# Designing a minibinder against a Microbulbifer acetyltransferase

The target was a GNAT acetyltransferase domain-containing protein from Microbulbifer.

Target sequence: MIRRLITSDAERLQRLWMDTFSQAHPSLPLCYWRARLPDLHRCWGEETVLVYCSGGTDRADGMIATSKGGELTCLFVARALQGTGAGSDLLSGVLGTQPWLSVCVLEENLGARYFFQRHGFREHERRYCPVARQDQLLMHRAGRRSNLRTRA

Starting binder, 73 residues: MSAEELDDEEREFLAGLLLYFMVFLDQNPDAPEADRRYAREKIAEGERRLGAEELERLYKERERYAAEFGFRR

The site was mostly helical, spanning target residues Leu5 to Met18 and Arg34 to Gly45. It mixed nonpolar surfaces, such as Ala10, Leu37 and Trp44, with charged ones, such as Glu11, Arg15 and Arg34. The binder's first helix lay across it, flanked by contacts from the other two helices and the tail.

No binder here was made or tested; all structures and binding effects are computed.

## 1. Tyr20Met

Tyr20Met was predicted to weaken binding relative to the start. In the binder's first helix, Tyr20 had rested against target Ala10, His41 and Trp44, whereas the variant could not be placed reliably. Flexible methionine may have been a poor substitute for a flat ring beside these aromatic residues.

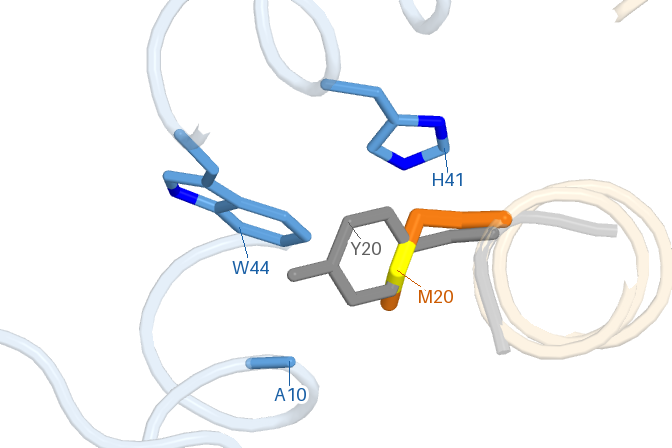
Tyr20Met beside target Ala10, His41 and Trp44, with the old side chain gray, the new one orange and target residues blue. Throughout, dashed lines are the polar contacts of just the one model drawn; a bond that most other predictions lack is treated as absent in the text.

## 2. Leu17Phe and Phe21Ile

Together, Leu17Phe and Phe21Ile gave a large predicted loss. Leu17 had lain against target Ala10, Glu11 and Gln14, and Phe21, a helical turn away, against Thr7 and Ala10. The variant's placement was uncertain. Both changes kept hydrophobic character, which suggests that shape mattered, though neither could be blamed individually.

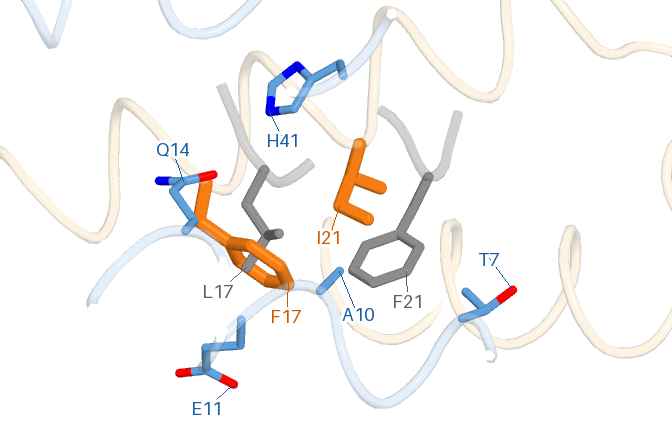
Leu17Phe and Phe21Ile with target Thr7, Ala10, Glu11, Gln14 and His41.

## 3. Leu17Asn

Leu17Asn ranked far worse than the start. No dependable binding arrangement replaced the one in which leucine met target Ala10, Glu11 and Gln14. Asparagine is similar in size, but burying its amide without hydrogen-bond partners would probably be costly.

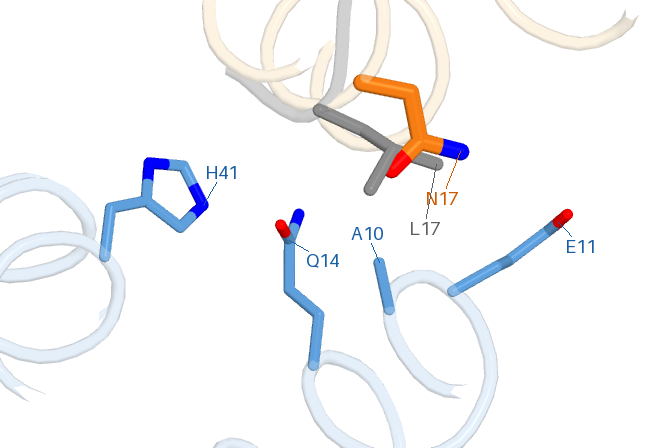
Leu17Asn, laid onto the earlier pose, near target Ala10, Glu11, Gln14 and His41.

## 4. Asp35Glu and Gly70Pro

Predicted affinity was higher with Asp35Glu and Gly70Pro, and this design became the current lead. From the second helix, Asp35 had simply touched target Thr7. The longer glutamate also reached Ile6 and hydrogen-bonded to Thr7's backbone and side chain. Position 70, in the tail, made no lasting contact before or after. Extra reach is a plausible explanation, but proline's stiffening of the tail may have contributed.

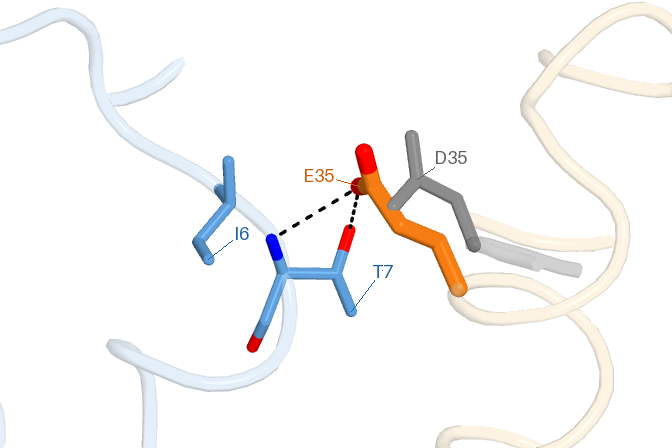
Asp35Glu beside target Ile6 and Thr7.

## 5. Leu19Val and Tyr20Phe

The pair Leu19Val and Tyr20Phe scored far below the current lead. Phe20 retained tyrosine's contacts with target Ala10, His41 and Trp44, and neither residue at binder position 19 engaged the target steadily. The contacts did not explain the loss. Valine suits helices less well than leucine, but its effect was not isolated.

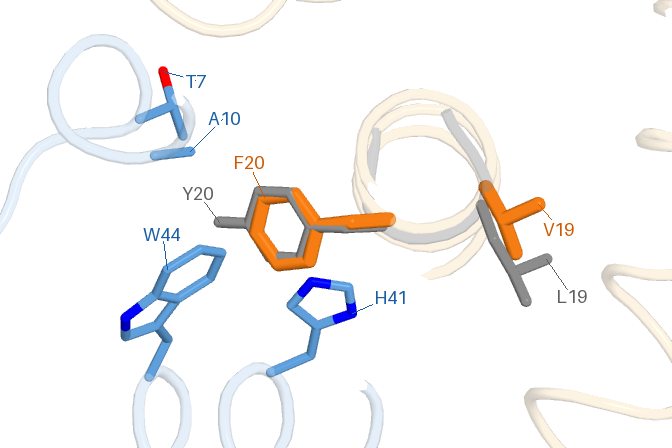
Tyr20Phe and Leu19Val with target Thr7, Ala10, His41 and Trp44.

## 6. Leu17Ile

Leu17Ile brought a predicted loss. Isoleucine kept the contacts with target Ala10, Glu11 and Gln14 and added Trp44, while binder Phe69 gained target His41. Additional contacts therefore did not guarantee improvement. Branching close to the backbone may have suited the helix or the available space less well.

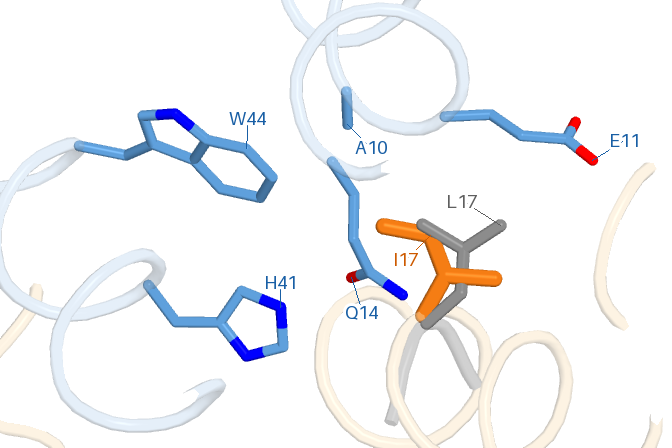
Leu17Ile among target Ala10, Glu11, Gln14, His41 and Trp44.

## 7. Tyr20Leu and Arg73Leu

Combining Tyr20Leu with Arg73Leu lowered predicted affinity. Leu20 still met target His41 and Trp44 but no longer Ala10. At the binder's end, Leu73 settled against target Leu5 and Thr7, where arginine had held no stable contact. Losing the ring may have outweighed that addition, although the changes were not separated.

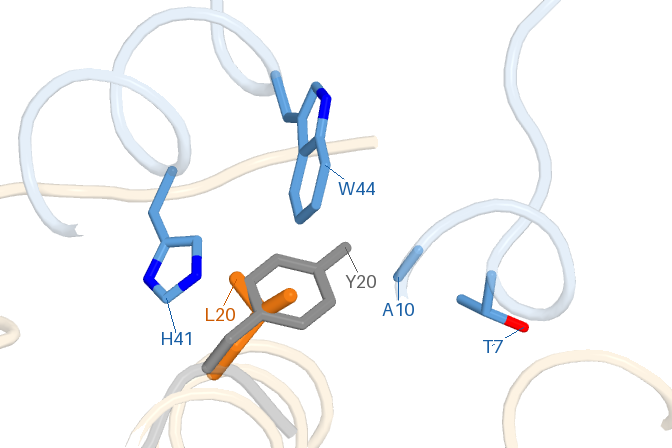
Tyr20Leu near target Thr7, Ala10, His41 and Trp44.

## 8. Tyr20Ser and Phe21Asn

Tyr20Ser with Phe21Asn was predicted to weaken binding greatly, and the variant's position on the target was uncertain. The original rings had together covered target Thr7, Ala10, His41 and Trp44. Small polar replacements presumably left too little surface to hold this patch.

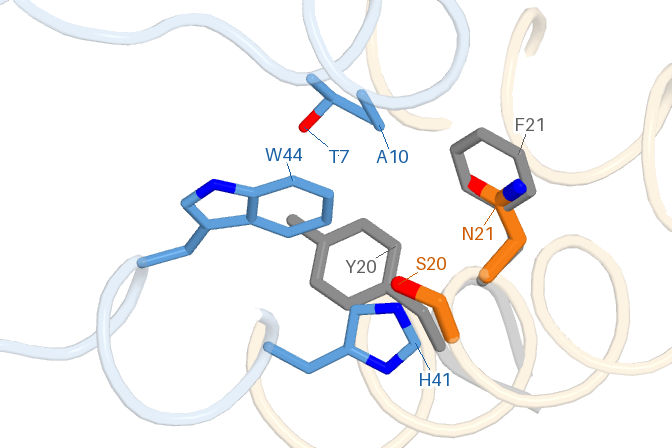
Tyr20Ser and Phe21Asn, laid onto the earlier pose, with target Thr7, Ala10, His41 and Trp44.

## 9. Leu17Met and Phe24Tyr

The design carrying Leu17Met and Phe24Tyr ranked worse, and it docked differently. Met17 left target Ala10, Glu11 and Gln14 for Tyr114, touching it and forming a backbone hydrogen bond. Binder position 24, also in the first helix, moved from target Thr7 to Leu110. With the whole binder shifted, these contacts said little about either change at the original site.

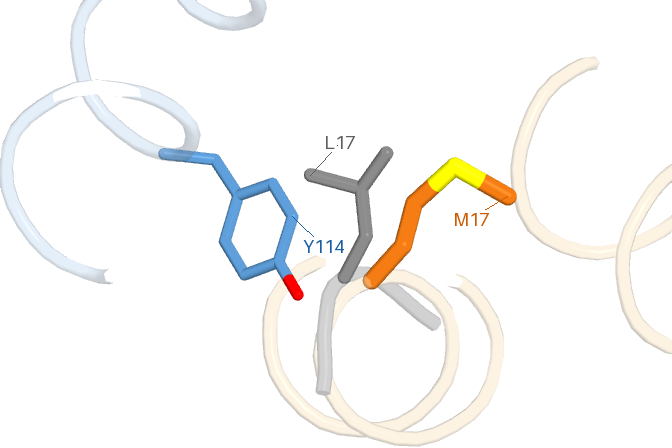
Leu17Met near target Tyr114, with the old binder laid onto the new pose.

## 10. Gly16Ile and Phe69Tyr

Gly16Ile and Phe69Tyr produced a large predicted gain and were carried forward in a new lead. In the first helix, Gly16 had only grazed target Gln14, Leu37 and His41; isoleucine sat against Leu37. In the tail, Phe69 had been touching target Arg42, and tyrosine met Pro38 as well. Filling space beside a hydrophobic leucine and replacing a flexible glycine could both have helped, but the credit could not be divided between the changes.

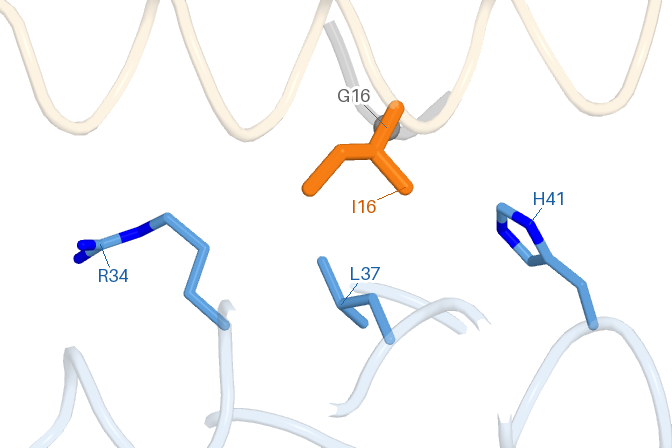
Gly16Ile near target Arg34, Leu37 and His41.

## 11. Glu12Lys

Glu12Lys left predicted affinity about the same and was not kept. Like glutamate, lysine lay against target Arg34, but it brought positive charges together, and binder Glu9 lost its contact with that arginine. Water may have screened the repulsion at this edge of the interface.

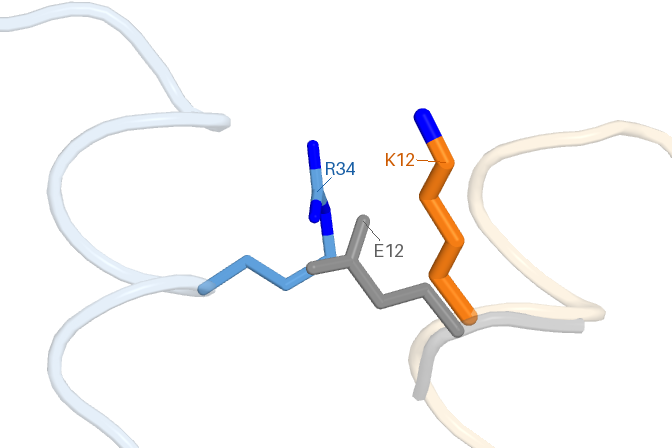
Glu12Lys beside target Arg34.

## 12. Phe13Ser and Leu19Val

With Phe13Ser and Leu19Val, the binder scored below the current lead. In the first helix, Ser13 preserved a backbone hydrogen bond to target Gln14 but lost the ring's packing against Gln14 and Arg15. Binder Glu10 lost its salt bridge to target Arg15, and binder Tyr20 its contact with target Ala10. Position 19 still made no lasting contact. The missing ring may have loosened the helix's seating, though valine could have contributed.

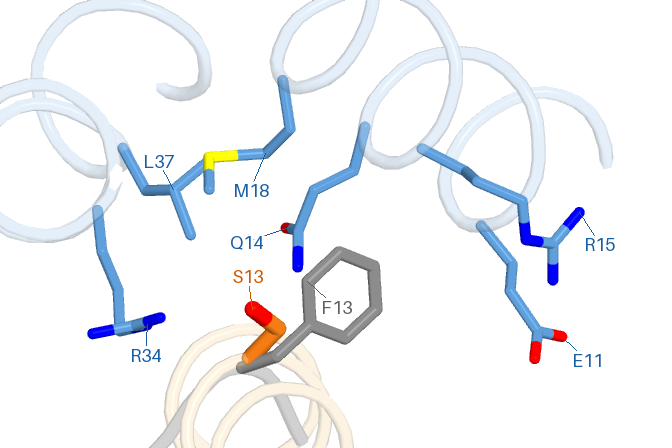
Phe13Ser with target Glu11, Gln14, Arg15, Met18, Arg34 and Leu37.

## 13. Phe13Ala and Glu35Phe

A large predicted loss followed Phe13Ala and Glu35Phe, and no trustworthy pose emerged. Alanine removed the ring that had covered target Gln14 and Arg15, while phenylalanine could not supply glutamate's side-chain hydrogen bonding to target Thr7. Disturbing separate anchors together probably made matters worse.

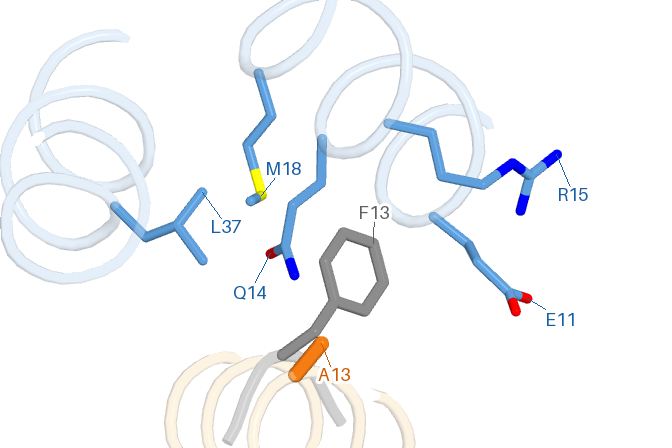
Phe13Ala near target Glu11, Gln14, Arg15, Met18 and Leu37.

## 14. Phe24Arg

Phe24Arg was predicted to weaken binding. Phenylalanine had leaned on target Thr7, which arginine only brushed, and binder Glu35 lost its hydrogen bond to Thr7's backbone. The ring may have both covered the threonine and helped hold the neighboring polar contact in place.

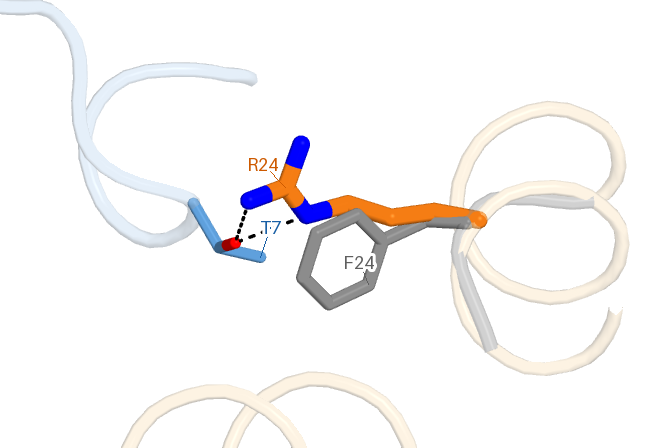
Phe24Arg beside target Thr7.

## 15. Phe13Ser and Glu35Asp

Predicted affinity was lower with Phe13Ser and Glu35Asp. Ser13 again kept only the backbone bond to target Gln14, and the shorter Asp35 touched target Thr7 without hydrogen-bonding to it or reaching Ile6. Binder Glu9 and Ile16 gained target Leu30 and Arg34, respectively, while binder Arg73 approached the like-charged target Arg42.

As in round 12, binder Glu10 and Tyr20 lost target Arg15 and Ala10. That repetition suggested serine caused those disruptions, although it was never tried alone.

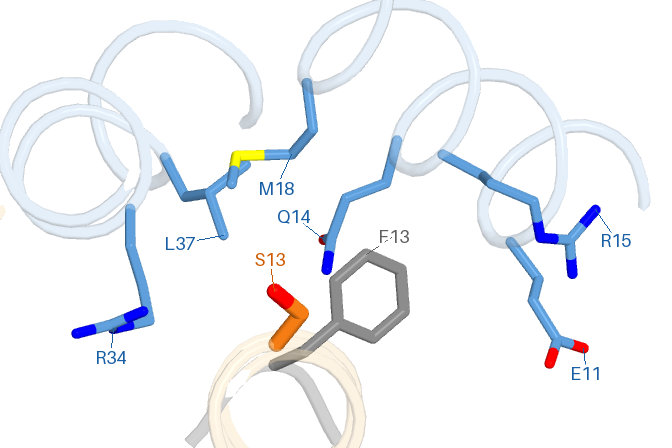
Phe13Ser among target Glu11, Gln14, Arg15, Met18, Arg34 and Leu37.

## 16. Tyr20Phe and Phe24Arg

Tyr20Phe paired with Phe24Arg ranked far worse. Phe20 maintained the contacts with target Ala10, His41 and Trp44. Arg24 traded packing against target Thr7 for a hydrogen bond, and binder Tyr38 lost contact with that threonine. Arginine had already been unfavorable alone, but the contacts did not explain the larger drop.

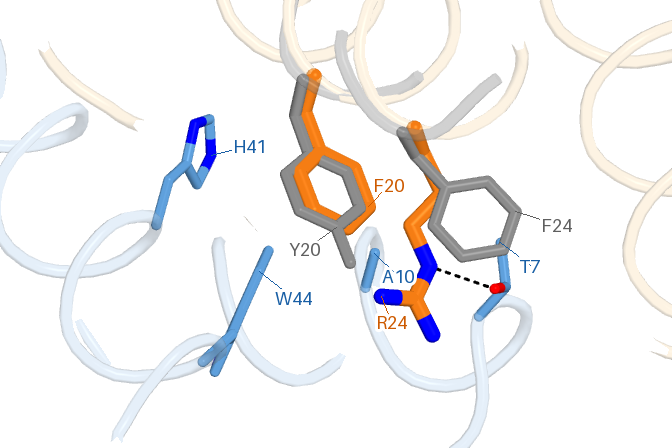
Tyr20Phe and Phe24Arg with target Thr7, Ala10, His41 and Trp44.

## 17. Tyr20Phe

Alone, Tyr20Phe scored above the current lead and was kept. The ring held target Ala10, His41 and Trp44 and added Thr7. Binder Phe71 gained target Leu5 and Trp44, while binder Phe13 gained target Glu11 but lost its backbone bond to Gln14. Removing the hydroxyl may have allowed a closer fit. Any such benefit depended on context, since the same change accompanied large predicted losses in rounds 5 and 16.

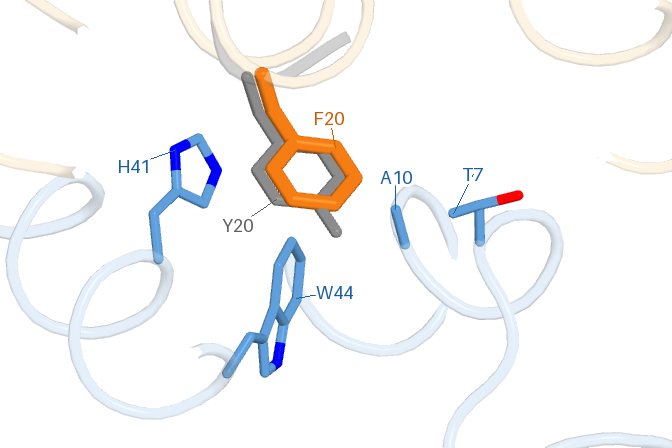
Tyr20Phe among target Thr7, Ala10, His41 and Trp44.

## The final design

The round 17 design was the best overall, carrying Gly16Ile, Tyr20Phe, Asp35Glu, Phe69Tyr and Gly70Pro. It ranked far better than the start, with a confidently predicted interface.

Final sequence: MSAEELDDEEREFLAILLLFFMVFLDQNPDAPEAERRYAREKIAEGERRLGAEELERLYKERERYAAEYPFRR

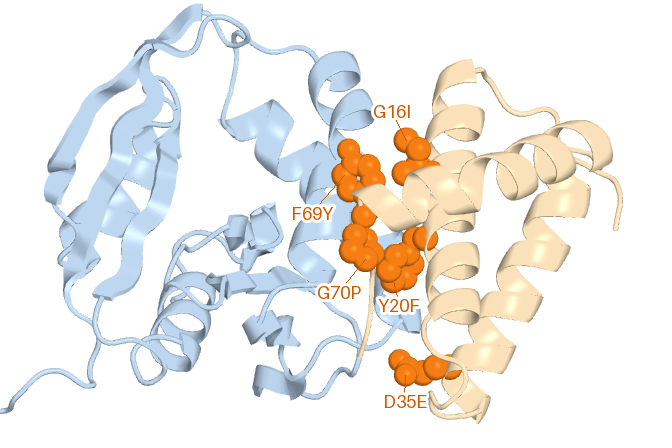
The final complex, with the target pale blue, the binder pale orange and side chains that differ from the start as orange spheres.

## What this target wants

The predictions favored a closely fitted hydrophobic face on the binder's first helix. Phe13 covered target Glu11, Gln14, Arg15 and Met18; Ile16 met Leu37 and Pro38; and Leu17 fitted against Ala10, Glu11 and Gln14. Position 20 preferred a ring beside target His41 and Trp44, ultimately phenylalanine, while Phe21 and Phe24 covered target Thr7.

Around this face, the favored designs had a glutamate at position 35, long enough to hydrogen-bond to target Thr7, and aromatic residues at 69 and 71 against target Pro38, Arg42, Leu5 and Trp44. Binder Glu10, Glu12 and Lys42 paired with target Arg15, Arg34 and Glu11, respectively, though position 12 tolerated charge reversal.

The predictions argued against replacing Leu17, even with its isomer, and against Arg24. They also disfavored small or polar replacements for the rings at 13, 20 and 21, and valine at 19, although that evidence came from paired changes.